# Designing a nanobody against a PqqD family protein

The target is an HPr-rel-A system PqqD family protein from Alphaproteobacteria, possibly a single domain of it. All structures and binding outcomes here are computed, not measured.

Target sequence: MSAPAQSVFSPTVDLSRLGSLAVSRNGFVFDPKSGQSFTVNATGLTTLELLQGGISAREIAMKLAEVYRVPLEIALGGVEGFLRQLARNLP

Starting nanobody: QVQLQESGGGLVQAGGSLRLSCAASGRTISNYDMGWFRQAPGKEREFVAAVLWSNGKTYNADSVKGRFTISRDNAKNTVSLQMNSLKPEDTAVYYCAAIGLVSIKPNPNIYWGQGTQVTVSS

The two are predicted to dock like this:
Amino acid sequence: MSAPAQSVFSPTVDLSRLGSLAVSRNGFVFDPKSGQSFTVNATGLTTLELLQGGISAREIAMKLAEVYRVPLEIALGGVEGFLRQLARNLP
Amino acid sequence: QVQLQESGGGLVQAGGSLRLSCAASGRTISNYDMGWFRQAPGKEREFVAAVLWSNGKTYNADSVKGRFTISRDNAKNTVSLQMNSLKPEDTAVYYCAAIGLVSIKPNPNIYWGQGTQVTVSS
């Protein structure tokens, strides 16, 4: 019996870690713990803010699919990839 | 940077077929979900078809389901759209897209081609 779709999206980033980030309105992100910074794209900023607000990756993907008029699977892959990239940038 | 160049558009009679091609340059498309969108005059751009990079699965808009088939060739860095049983309603500019969507880089959500005109006459 295969796992539900949500288990494929198990985030590798600790949500409490996300709360420590300094995020600007233009998508500049600073991590005071590691001293690293990066700039997310517009959808990346929206995704990060929703994650910080406790919204699930699946719910975020549903919203992105609606806004960008793409299939849900595309949006799910986008959010999953973003979480993996965040994990690499937030040691 | 991904640059996309569509080709294969033109005038075709209703019921006919056409194959669009999209050549990518600047970066390989092997890590991008690829798609086709279209825009008829006075309408918003709408989704037509997509193919995932991760598993090759395809998705079609309901309006083209069973008639259009998207495919990708990572070795040639191309994506194609086979369009069968064409209808006048399919008349539009067709855009190739490389979909990055959510990124930790300040790139566009979607990289767009310049478009190719498809006109279906009755």

Numbering runs sequentially along each chain, without an antibody scheme. The binder's CDR3 pairs backbone to backbone with target T39 and N41, while its V102 and I104 lie against the helices around target F82. Binder D33, A50, L52 and I99 surround target I74, and framework E44 forms a salt bridge with target R69.

Each candidate carries replacements in the binder and is compared with the parent, the best design so far.

## 1. S103P and I104V

Binder S103 hydrogen-bonds through its backbone to target N41, and I104 rests against target F38, V40, F82, Q85 and L86. The candidate is predicted to bind far more weakly, with no reliable placement. Proline lacks a backbone NH, which may break the pairing, though the shorter valine could also contribute.

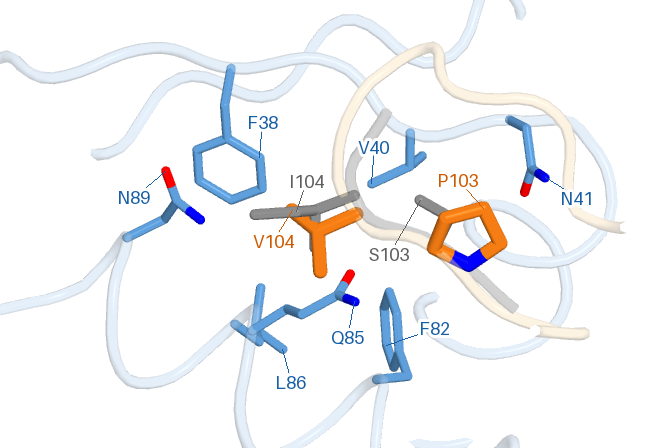
S103P and I104V near target N41, F38 and F82, with old side chains gray, new ones orange and target residues blue. Each close-up shows one of several predicted models, with close polar atoms joined by dashes; the text counts only contacts that most of the models share.

## 2. L52Y and P106V

Binder L52 contacts target I74, and P106 contacts target T39. Predicted binding is much weaker, and the complex is uncertain. Tyrosine's rigid ring may fit poorly, or CDR3 may need proline's stiffness.

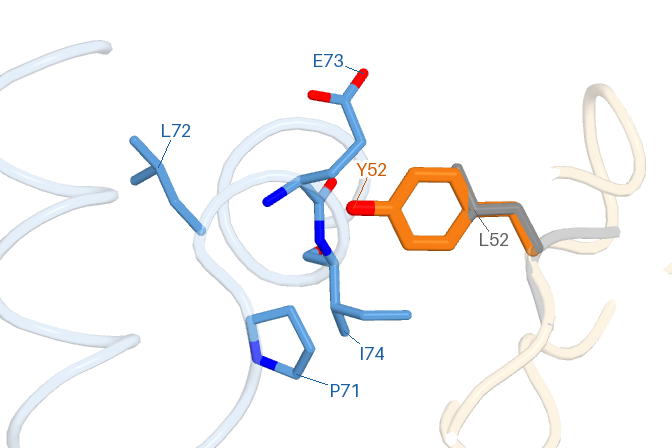
L52Y, overlaid on the parent's pose, near target P71, E73 and I74.

## 3. L101V and S103Q

Binder L101 leans on target Y68 and A75 and bonds through its backbone to target N41 and T43; S103 pairs with that same N41. The candidate ranks far lower, without a dependable pose. Valine branches next to the backbone and glutamine adds bulk, so either might distort the loop.

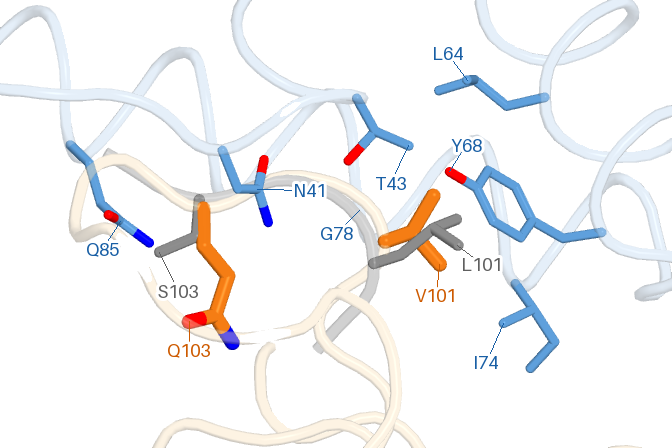
L101V and S103Q near target N41, T43 and Y68.

## 4. I104V and P106V

Binder I104 occupies the target's F38 and F82 patch, while P106 meets target T39. The pair is expected to reduce affinity sharply, and no convincing complex emerges. Both replacements appeared in earlier losses, but neither has been tested alone.

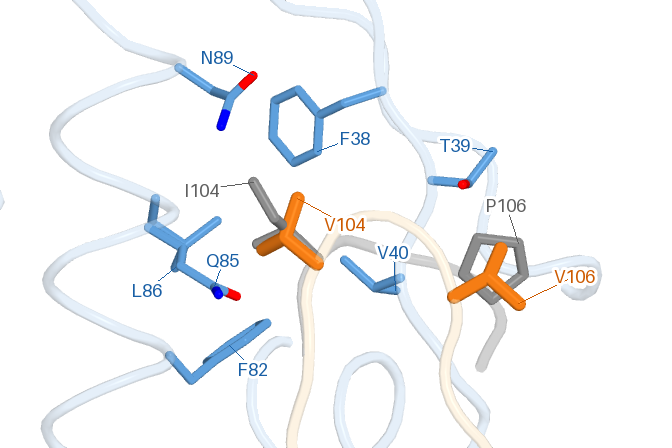
I104V and P106V near target F38, T39 and F82.

## 5. V102G and I104T

Binder V102 touches target T43, T47, G78 and F82, beside the patch held by I104. The candidate is predicted to bind more tightly and becomes the parent.

G102 gives up those side-chain contacts, but its backbone bonds to target T43 and Q85. T104 stays against target F38 and F82 and adds hydrogen bonds to target Q85 and N89. Threonine, shaped like valine but carrying a hydroxyl, plausibly suits a greasy patch with a polar rim, although glycine may share the credit.

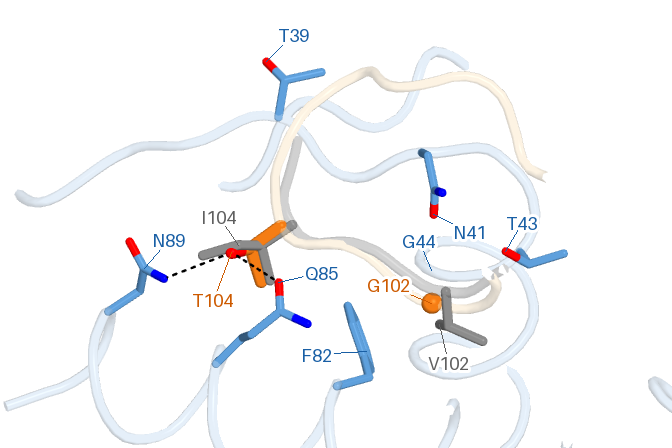
V102G and I104T near target T43, F82, Q85 and N89.

## 6. N107E and N109P

Binder N107 makes a backbone hydrogen bond to target N41, and N109 bonds to target T43 and Y68. Predicted binding is weaker. E107 keeps its bond, while P109 touches the same residues without bonding, and binder G100 and G102 lose their backbone bonds to the target. Proline may be shifting the loop.

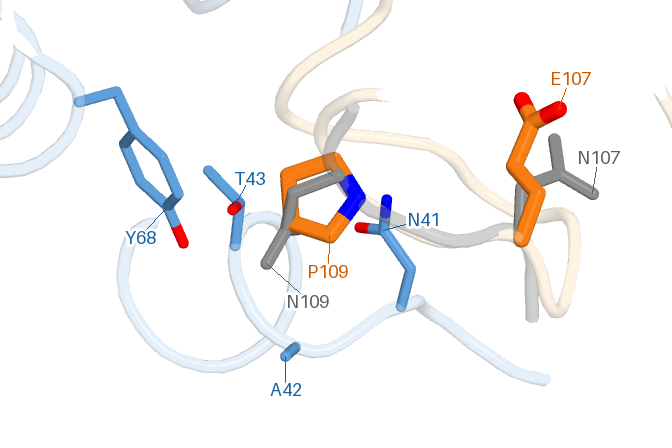
N107E and N109P near target N41, T43 and Y68.

## 7. D33P and T104R

Binder D33 contacts target I74, and T104 spans target F38, F82, Q85 and N89. This candidate ranks much lower and has no trustworthy pose. Arginine is probably too long and charged for that patch, and proline could also bend CDR1.

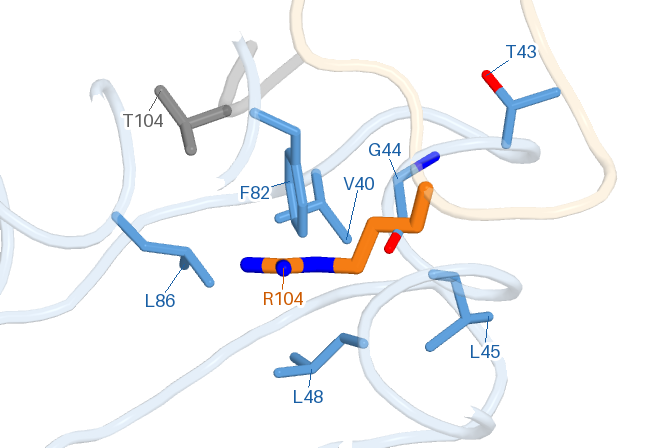
T104R, overlaid on the parent's pose, near target V40, F82 and L86.

## 8. A50K and G100I

Binder A50 sits against target I74, and the G100 backbone bonds to target N41. Predicted binding is far weaker, with the placement unresolved. Both positions trade a tiny residue for a large one, so crowding is a likely cause.

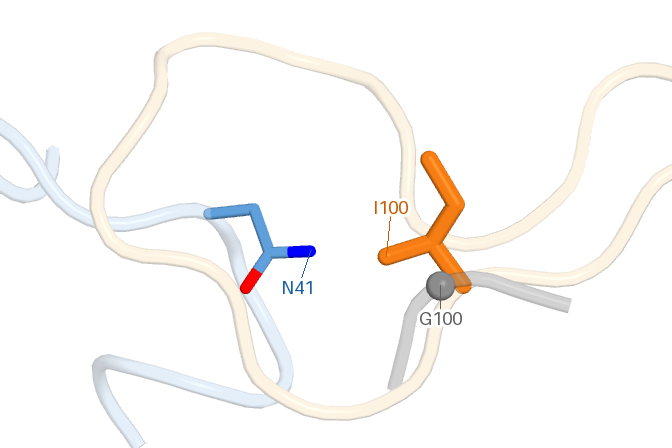
G100I beside target N41.

## 9. L101I and G102A

In this parent, binder L101 touches target Y68, and G102 bonds to target T43 and Q85. The replacements are expected to reduce affinity greatly. Yet I101 also reaches target T43, L64 and V70, and A102 meets target F82. Bonds from binder 102 to target Q85 and from T104 to target N89 disappear, which may outweigh the added packing.

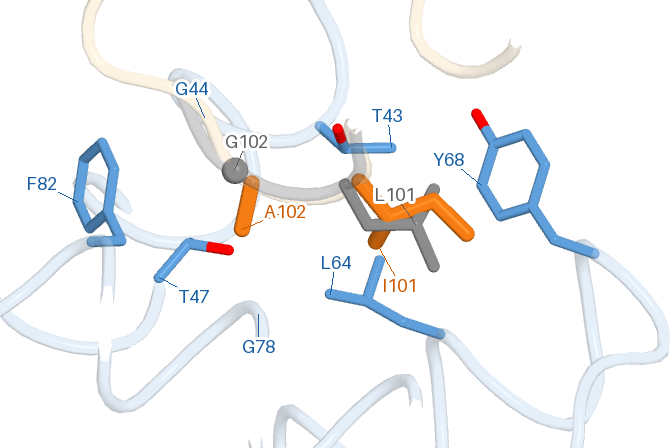
L101I and G102A near target T43, L64, Y68 and F82.

## 10. I99T and N109Q

Binder I99 contacts target I74, while N109 bonds to target T43 and Y68. The candidate is predicted to bind much more weakly and does not settle convincingly on the target. Threonine offers less hydrophobic surface, and glutamine may be too long for the site.

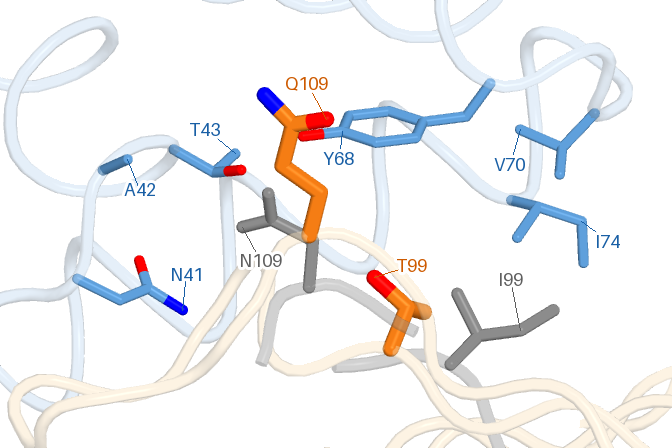
I99T and N109Q near target T43, Y68 and I74.

## 11. S54K and S103A

Binder S54 only grazes target A3 and A5, whereas S103 both pairs with and rests against target N41. The candidate ranks far lower. K54 finds no stable partner, and A103 keeps the backbone bonds but loses the packing. These small contact changes do not explain so large a drop.

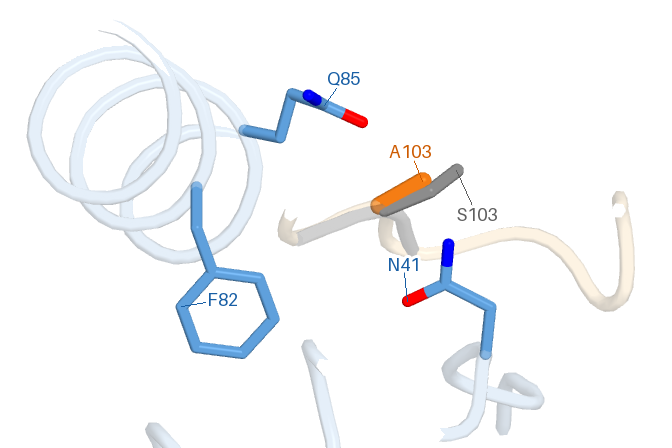
S103A near target N41, F82 and Q85.

## 12. D33Y and L52R

Binder D33 and L52 both touch target I74. Predicted binding is stronger, and this candidate becomes the parent. Y33 keeps the contact, while R52 merely brushes target G77. Binder F47 and Y59 now reach target I74, as I99 withdraws. Aromatic rings probably suit this hydrophobic residue better than aspartate does, though neither replacement is isolated.

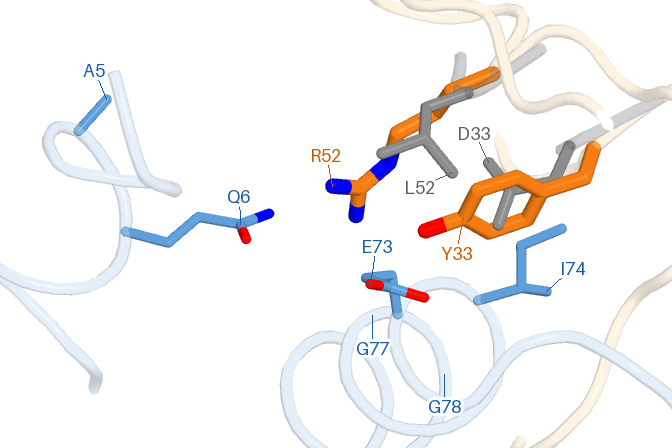
D33Y and L52R near target E73, I74 and G77.

## 13. L101N and P108Q

Binder L101 lies against target Y68, and P108 lightly touches target N41. The pair is expected to reduce affinity severely, leaving no credible pose. Asparagine is a poor substitute for leucine's hydrophobic surface, and losing proline may loosen the loop.

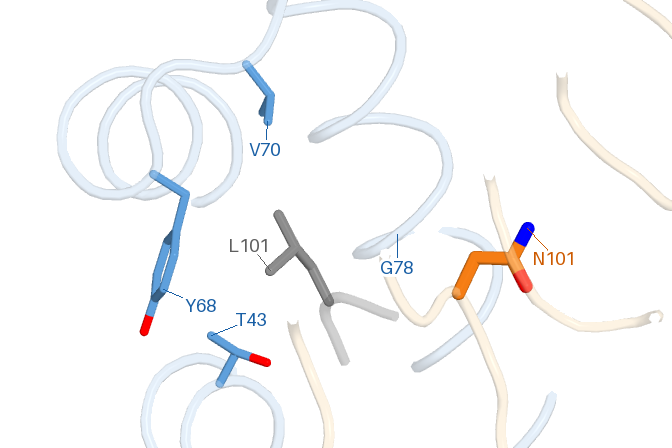
L101N, overlaid on the parent's pose, near target T43, Y68 and V70.

## 14. G102V and N109A

The binder's G102 backbone bonds to target T43 and Q85, and N109 bonds to target N41, T43 and Y68. The candidate ranks higher and is carried forward.

The restored V102 again meets target T43, T47, G78 and F82, and binder L101 regains backbone bonds to target N41 and T43. A109 keeps only a contact with target Y68, so asparagine's bonds appear dispensable here. Valine's return suggests that threonine drove the gain in candidate 5.

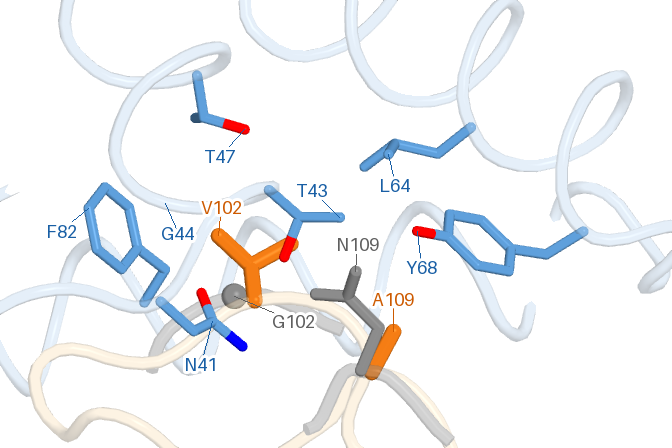
G102V and N109A near target T43, T47, Y68 and F82.

## 15. I99Y and S103Q

Binder I99 now only skims target V70 and I74, and S103 still pairs with target N41. The candidate is predicted to bind more weakly. Y99 settles against target V70, Q103 keeps the pairing, and binder K57 gains a salt bridge with target E73. The contacts leave the decline unexplained.

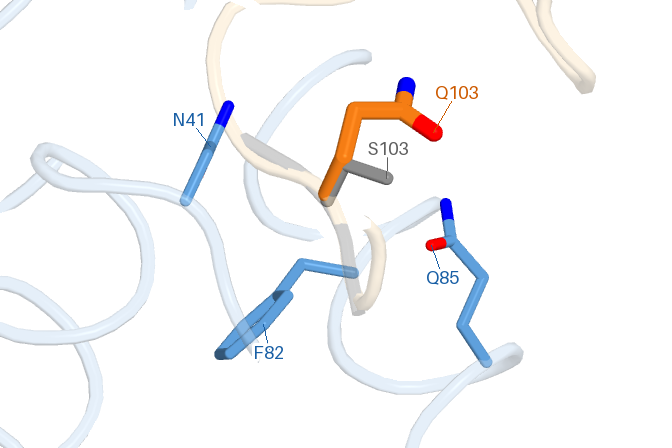
S103Q near target N41, F82 and Q85.

## 16. V102L and S103N

Binder V102 sits among target T43, T47, G78 and F82, next to the S103 pairing with target N41. Predicted binding is weaker. L102 extends to target L64 and V79 and N103 keeps the pairing, but binder F37 loses target V70. The larger side chains may nudge the nanobody out of position.

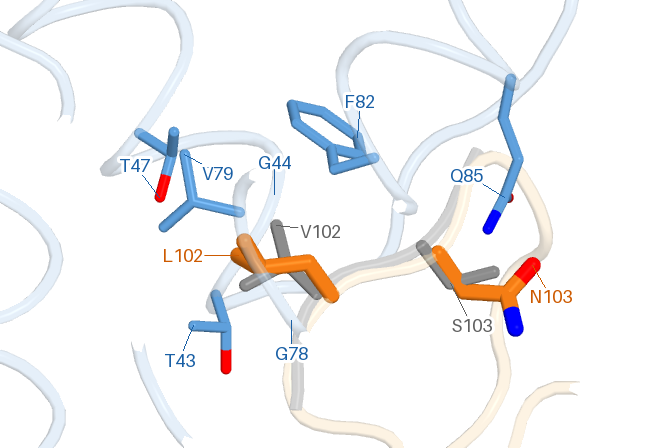
V102L and S103N near target T43, T47, V79 and F82.

## The resulting design

Candidate 14 is the best overall, carrying D33Y, L52R, I104T and N109A. It is predicted to bind far more tightly than the start, with a confidently modelled interface. In that model, binder R52 forms a salt bridge with target E80, though it also lies near the like-charged target R84.

Final sequence: QVQLQESGGGLVQAGGSLRLSCAASGRTISNYYMGWFRQAPGKEREFVAAVRWSNGKTYNADSVKGRFTISRDNAKNTVSLQMNSLKPEDTAVYYCAAIGLVSTKPNPAIYWGQGTQVTVSS

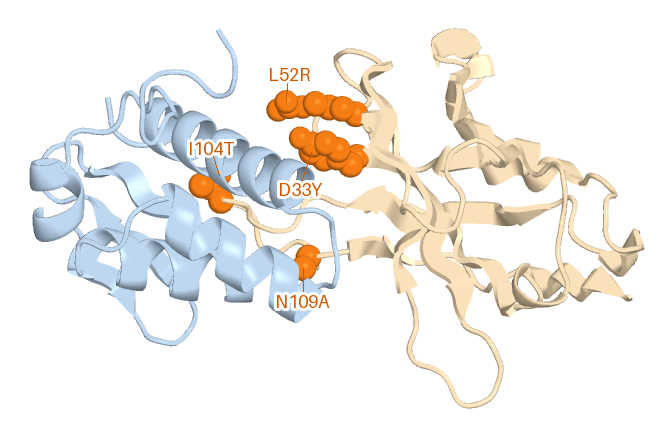
The whole final complex, with the target pale blue, the binder pale orange and side chains that differ from the start as orange spheres.

## What this target wants

The predictions favor a CDR3 whose backbone, at binder 101, 103, 105 and 107, bonds to target T39, N41 and T43. They favor leucine at binder 101 against target Y68, valine at 102 against target F82, serine at 103, and a small residue such as alanine at 109. At binder 104, threonine supplies both packing near target F38 and hydrogen bonds to target Q85 and N89.

Outside CDR3, they favor aromatic binder residues at 33, 47 and 59 around target I74, with binder E44 and R52 opposite target R69 and E80.

Every candidate that replaced L101, S103 or a CDR3 proline ranked lower, as did those adding a proline or bulk at binder 50 and 100. These changes look best avoided, although all came in pairs, so individual blame is uncertain. Extra contacts alone did not ensure stronger predicted binding.